# Minibinder variants against an ArnR1-like winged helix-turn-helix protein

The target was an ArnR1-like winged helix-turn-helix domain-containing protein from Opitutae, possibly a single domain of it.

Target sequence: MTPQKSQLAFQLKTLFMGSDGTIPESYARTVDKKQLAAWIKEGLIAHRRAEKLYALTPKGEARIK

Starting binder sequence: SLREAEAIVARAIRELEKLPAEGITKHVAVEAVQNAAIEVTKLGGVSLQDQKRLFKDFLDFIYRISNVPKSFLDRLGQPIVDYLEDLQ

This is the structural model for those sequences.
Amino acid sequence: MTPQKSQLAFQLKTLFMGSDGTIPESYARTVDKKQLAAWIKEGLIAHRRAEKLYALTPKGEARIK
Amino acid sequence: SLREAEAIVARAIRELEKLPAEGITKHVAVEAVQNAAIEVTKLGGVSLQDQKRLFKDFLDFIYRISNVPKSFLDRLGQPIVDYLEDLQ
Repeated sequence: MTPQKSQLAFQLKTLFMGSDGTIPESYARTVDKKQLAAWIKEGLIAHRRAEKLYALTPKGEARIK
Repeated sequence: SLREAEAIVARAIRELEKLPAEGITKHVAVEAVQNAAIEVTKLGGVSLQDQKRLFKDFLDFIYRISNVPKSFLDRLGQPIVDYLEDLQ
């Protein structure tokens, strides 16, 4: 596994730890905005604006395994 | 080097100490640990054993200065170890 893939898996895994695959928008404010946008663009997380949540997608779940 | 790794963690601790105990939430702790682990793994000359001990001590310290449950910090330890091992 490449260093970038290992870092990505670590960041996503710990960000969503202890949750049901969702985190509040307020929690994600501490994440680098460019990194957050990249994860959304790659389809790893989804921004559920009506619910004020970010959700880990099936693709994101597979990436952190 | 170990000295450099210890300095990274010490800086992270100093930033956390600027907050009151209730300000060190679960997500604040996760961010501090994530950033420190990523920086430490970029260093050369630090054994896996030293890295593991350093982050165990860091989590213990976070427990002492915050209201984050010990069970949460204990669970955070395994992803850290996995990351450190992956980067060997």

All structures and effects on binding described here were computed, not measured.

## Helix 4 against target Phe10 and Met17

Under K26E/P79A/I80V, the predicted interface became far stronger than that of the starting design. In binder helix 4, Pro79 had rested against target Phe10, Lys13 and Thr14, whereas Ala79 met only Phe10. Val80 kept the isoleucine's contact with that ring. In helix 2, Glu26 grazed target Gly18 where the lysine had had no stable partner, and binder Arg75 newly reached target Met17. Smaller side chains may have let helix 4 settle better, though no single change could be credited. This design became the reference, the basis for further changes and comparisons.

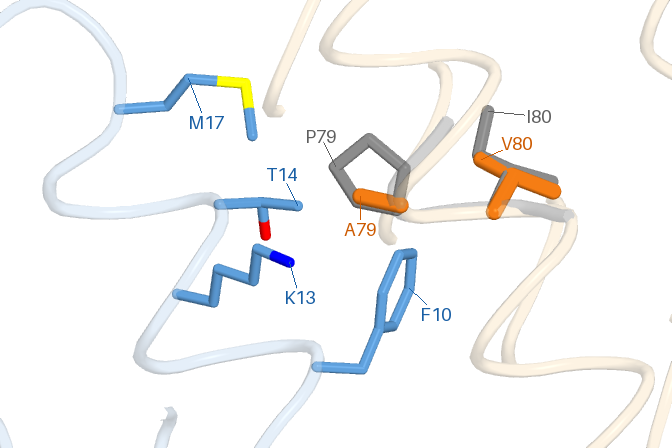
P79A and I80V beside target Phe10, Lys13, Thr14 and Met17, with old side chains in gray, new ones in orange and target residues in blue. Throughout, dashed lines are the polar contacts of just the one model drawn; only those that persist from model to model count as bonds in the text.

The computed effect of R14K/A79P/Y83F on binding was strongly unfavorable. Binder position 14, in helix 1, stayed clear of the target, and Phe83 kept the tyrosine's contacts with target Ser6, Gln7 and Phe10. Restoring Pro79 brought back contacts with target Lys13 and Thr14, while binder Arg75 lost target Met17. Proline lacks the backbone NH needed for a helical hydrogen bond, which made it a plausible cause despite its wider contacts.

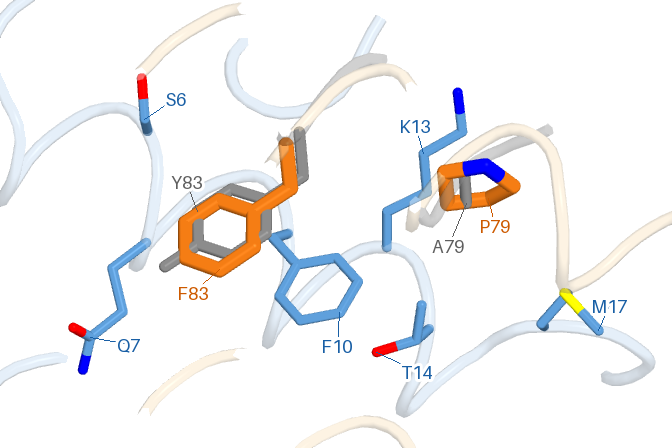
Y83F and A79P with target Ser6, Gln7, Phe10, Lys13, Thr14 and Met17.

Relative to the reference, E26P/F72Y/R75M reduced predicted binding. Binder Pro26 gave up the light touch on target Gly18, while Tyr72 and Met75 lay against target Met17 as their predecessors had. Target Lys13 gained a contact with binder Ala79 and a salt bridge with binder Asp82, so the contacts did not readily explain the decline.

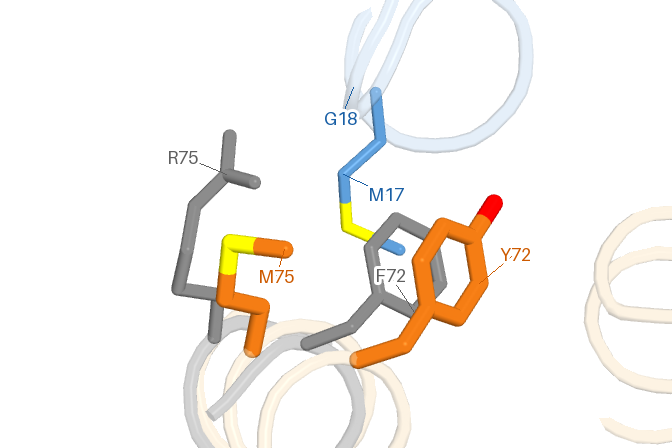
F72Y and R75M next to target Met17 and Gly18.

With F72I/D82E/Y83E, the modelled interface became far weaker, and the binder could not be placed reliably. In the reference, binder Phe72 had met target Met17, Asp82 had brushed target Lys13, and Tyr83 had covered target Ser6, Gln7 and Phe10. Removing two aromatic rings and putting a charge beside Phe10 probably cost nonpolar packing.

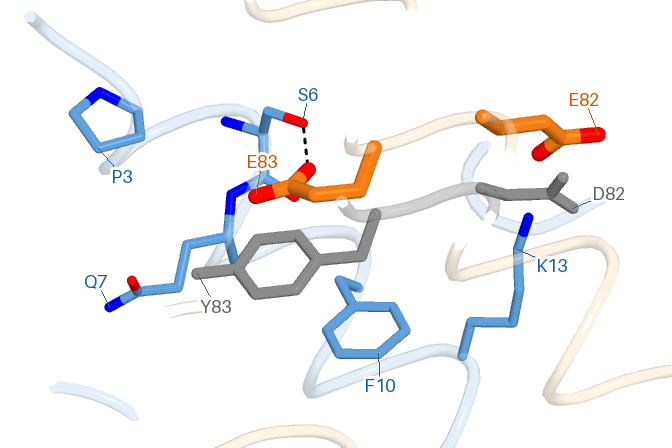
Y83E and D82E with target Pro3, Ser6, Gln7, Phe10 and Lys13.

E26P/A79V/D86G had a strongly unfavorable effect on predicted binding. Binder Val79 reached target Lys13 as well as Phe10, but Pro26 and Gly86 lost the faint contacts at their positions. Binder Arg75 also came off target Met17, and binder Leu76 off target Thr14. All three new residues suit helices less well than those they replaced, so the damage may have involved helix shape as well as crowding at position 79.

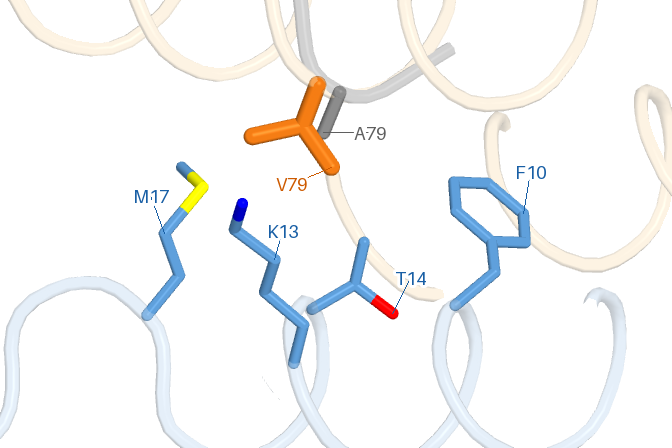
A79V with target Phe10, Lys13, Thr14 and Met17.

## Helix 2 against target Gln11 and Thr14

Q34H/A37M/F72M greatly reduced predicted binding and left no trustworthy model of the complex. Binder Gln34 had lain against target Phe10 and Gln11, hydrogen bonding to the Gln11 backbone and to Thr14. Binder Ala37 had faced Phe10 too. Histidine may have fitted that polar site poorly, or methionine may have been too long at position 37, but the simultaneous loss of the Phe72 ring beside target Met17 kept the cause open.

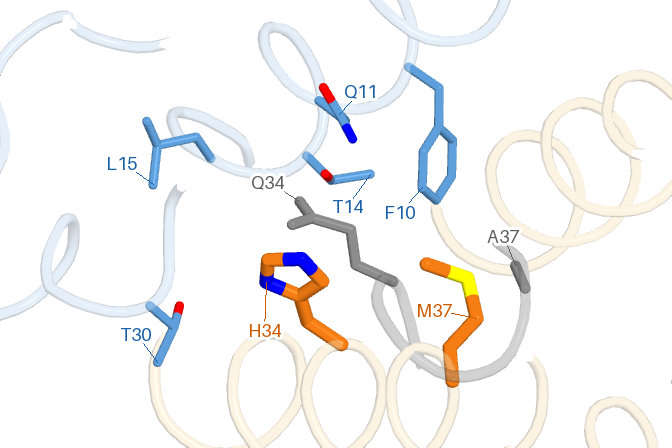
Q34H and A37M with target Phe10, Gln11, Thr14, Leu15 and Thr30.

Under Q34E/Y83F, the computed interface became weaker. Binder Glu34 kept the packing and the hydrogen bond to target Thr14, but lost the bond to the target Gln11 backbone, consistent with a carboxylate having no amide hydrogen to donate. Binder Phe83 kept the tyrosine's partners. Binder Arg75 and Leu76 lost target Met17 and Thr14 respectively. A negative charge beside target Phe10 may also have been costly to bury.

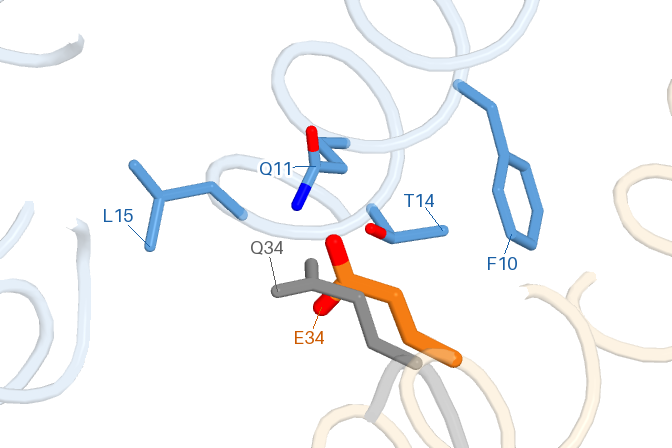
Q34E with target Phe10, Gln11, Thr14 and Leu15.

## The rim near target Ser6 and Met17

The predicted effect of H27D/F72I/D86W was strongly unfavorable, and no dependable binding arrangement emerged. Binder His27 had leaned on target Tyr27, Phe72 had met target Met17, and Asp86 had only skimmed target Met1 and Ser6. The loss of two rings or the added bulk of tryptophan could have been responsible.

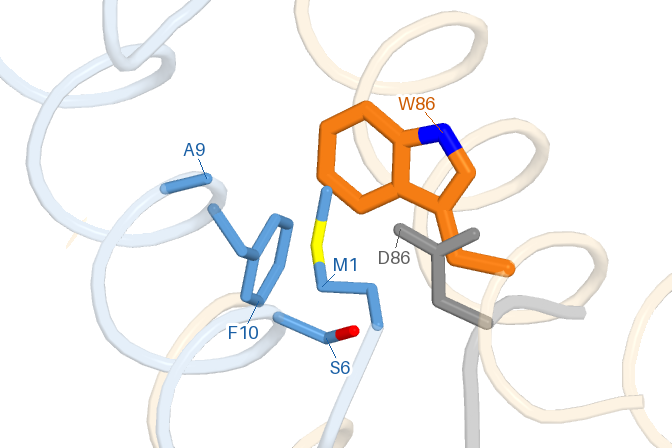
D86W with target Met1, Ser6, Ala9 and Phe10.

Q34S/R75K/D86L improved predicted binding and became the new reference. Binder Ser34 sat against target Phe10 and Thr14 without the glutamine's hydrogen bonds, so those bonds were evidently dispensable in the model. Binder Leu86 made fuller contact with target Ser6 than the aspartate had. Meanwhile Lys75 only grazed target Met17, and binder Leu76 left target Thr14. A small, uncharged residue may have suited position 34, but its share of the gain was not isolated.

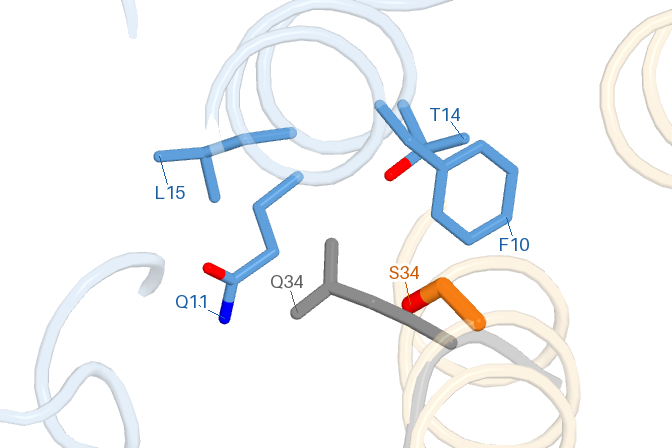
Q34S with target Phe10, Gln11, Thr14 and Leu15.

With K75R/L76F, the modelled interface became weaker. Binder Phe76 spanned target Thr14 and Met17, where leucine had met only Met17, and Arg75 lightly touched target Met17 and Gly18. Binder Phe72 gained Gly18 as a partner, and Ser34 exchanged its packing against Thr14 for a hydrogen bond. The added contacts did not account for the result, although the larger ring may have altered how helix 4 sat.

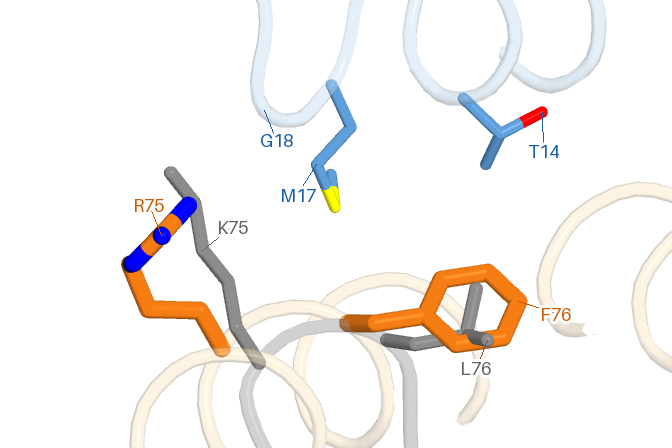
L76F and K75R with target Thr14, Met17 and Gly18.

The computed effect of K75E/L86D was favorable, and this design was carried forward as the reference. Binder Glu75 lay against target Met17, which the lysine had only brushed, and binder Ala79 gained contact with target Lys13. Position 86 returned to its original aspartate, skimming target Met1 and Ser6. Both changes made helix 4 more negative, which may have suited a surface bearing Lys13, though neither residue formed a salt bridge with the target.

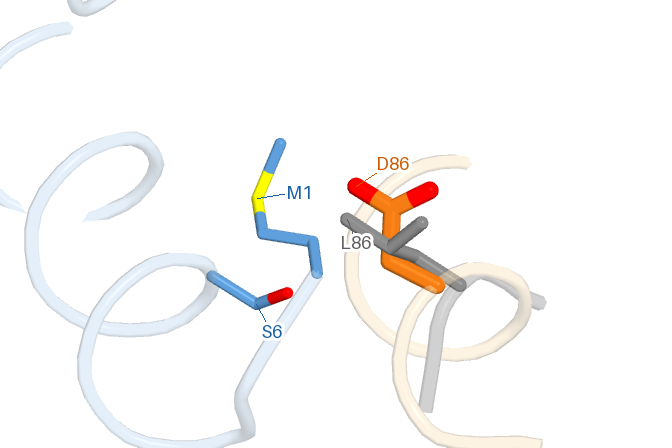
L86D next to target Met1 and Ser6.

## The Phe10 patch and its flanks

Relative to this reference, E31Q/S34T/Y83I greatly reduced predicted binding. Binder Gln31 preserved the glutamate's packing and hydrogen bond with target Thr30. Thr34 met target Phe10 and Gln11 and hydrogen bonded to Thr14. Binder Ile83 kept target Ser6 and Phe10 but lost Gln7, while binder Ala79 shifted from target Lys13 to Phe10. The shorter, branched isoleucine probably could not cover the same surface as a flat ring, although threonine may have contributed too.

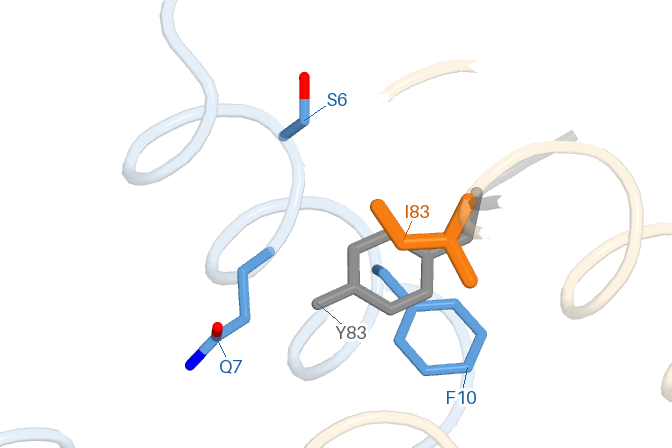
Y83I with target Ser6, Gln7 and Phe10.

Under A37V/I38L/Y83F, the predicted interface became neither clearly stronger nor weaker, and the reference was kept. Binder Val37 still met target Phe10, Leu38 retained target Gln7, Phe10 and Gln11, and Phe83 retained target Ser6, Gln7 and Phe10. This patch appeared to tolerate conservative nonpolar changes that preserved its contacts.

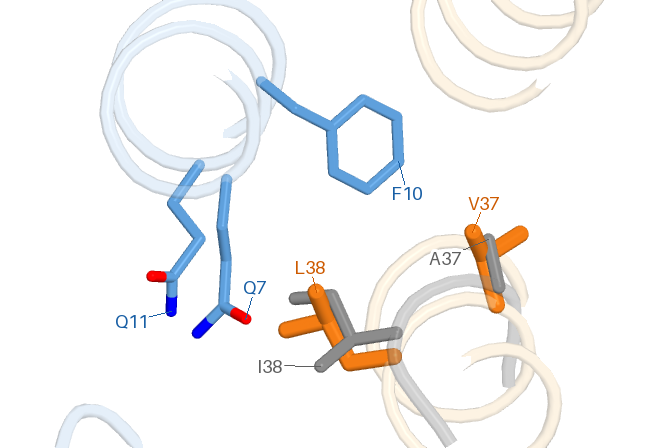
I38L and A37V with target Gln7, Phe10 and Gln11.

E31N/F72V/L87S had a strongly unfavorable effect on computed binding. Binder Asn31 lost the hydrogen bond to target Thr30 and scarcely reached that residue. Val72 no longer held target Met17, and Ser87 no longer held target Pro3. Each change shortened a side chain at a different edge of the interface, so lost reach was the likely explanation, though the cost could not be divided among them.

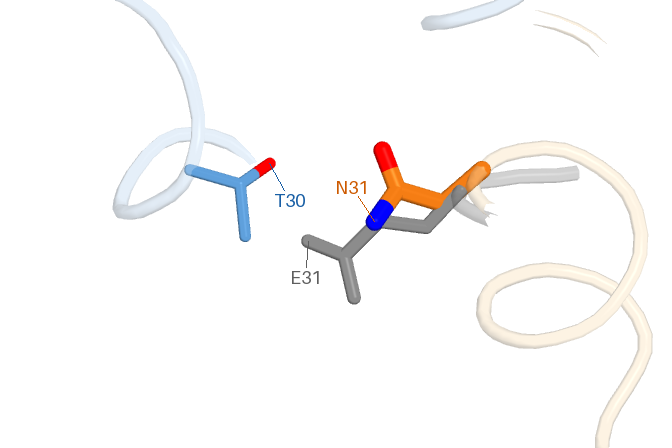
E31N next to target Thr30.

A37V/Y83F did essentially nothing to predicted binding and was not carried forward. Both binder residues kept their partners around target Phe10. The similar result with and without I38L suggested that leucine and isoleucine were interchangeable at position 38. The Tyr83 hydroxyl also seemed unnecessary, which pointed toward A79P and Q34E as the liabilities in the earlier designs containing Y83F, albeit on a different background.

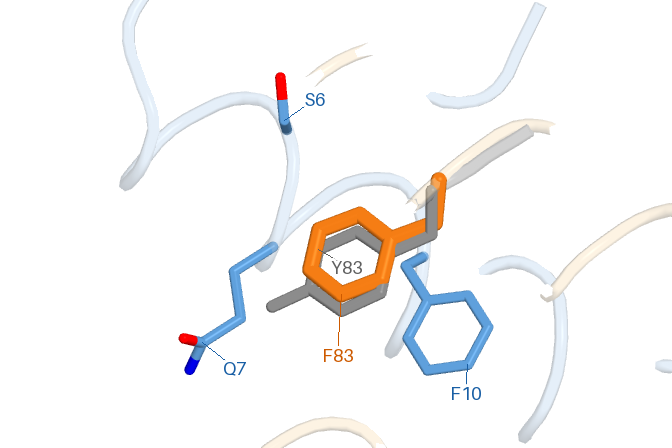
Y83F with target Ser6, Gln7 and Phe10.

With I38V/Y83I/L87F, the modelled interface became far weaker. Binder Val38 kept the isoleucine's partners, and Phe87 touched target Gln7 in addition to Pro3. As before, binder Ile83 lost target Gln7, and binder Ala79 moved from target Lys13 to Phe10. The same pattern with different accompanying changes strengthened the inference that position 83 needed an aromatic ring.

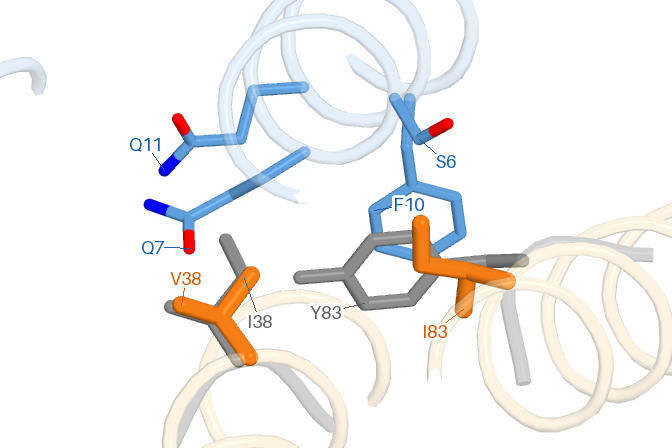
I38V and Y83I with target Ser6, Gln7, Phe10 and Gln11.

V30Y/F72M reduced predicted binding relative to the reference. Binder Val30 had rested on target Thr14, whereas the larger Tyr30 lay against target Met17 instead. Binder Met72 lost the phenylalanine's hold on Met17 and only grazed target Gly18. The new tyrosine contact apparently did not make up for those given away.

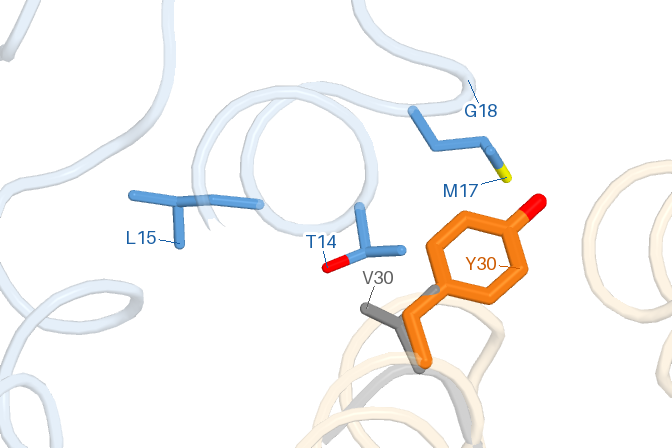
V30Y with target Thr14, Leu15, Met17 and Gly18.

## The whole interface

The best design overall was the reference produced by K75E/L86D. It differed from the start by K26E/Q34S/R75E/P79A/I80V, was predicted to bind far better, and had a confidently modelled interface.

Final binder sequence: SLREAEAIVARAIRELEKLPAEGITEHVAVEAVSNAAIEVTKLGGVSLQDQKRLFKDFLDFIYRISNVPKSFLDELGQAVVDYLEDLQ

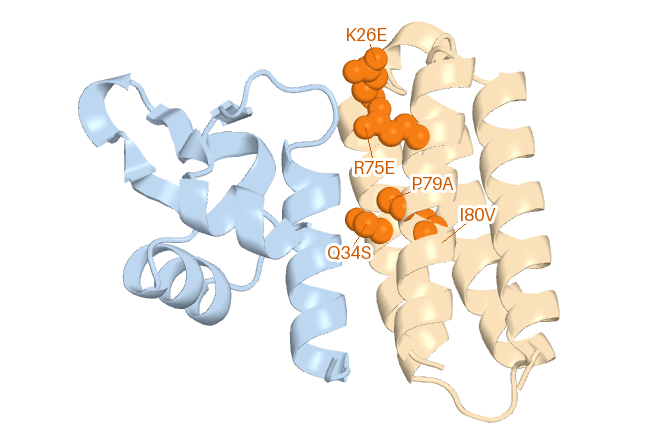
The final complex, with the target in pale blue, the binder in pale orange and side chains that differ from the start as orange spheres.

The predictions favored a binder that surrounded target Phe10 with Ser34, Ala37 and Ile38 from helix 2 and Val80 and Tyr83 from helix 4. They preferred an aromatic ring at position 83, tyrosine or phenylalanine, and accepted alanine or valine at 37 and isoleucine or leucine at 38. The best designs had small residues at 34 and 79, serine and alanine respectively.

Around that core, target Met17 was held by binder Phe72, Glu75 and Leu76, and every design that replaced Phe72 fared worse. The predictions also favored keeping binder Val30 against target Thr14 and binder His27 against target Tyr27. Position 31 appeared to need a polar side chain long enough to hydrogen bond with target Thr30, and position 87 a nonpolar one reaching target Pro3.

Designs were disfavored when they carried proline or valine at 79, a nonaromatic residue at 83, histidine, glutamate or threonine at 34, or a large ring at 30, 76 or 86. Because changes came in groups, these preferences remained inferences. Extra contacts alone were a poor guide, since several designs gained them and still lost predicted binding strength.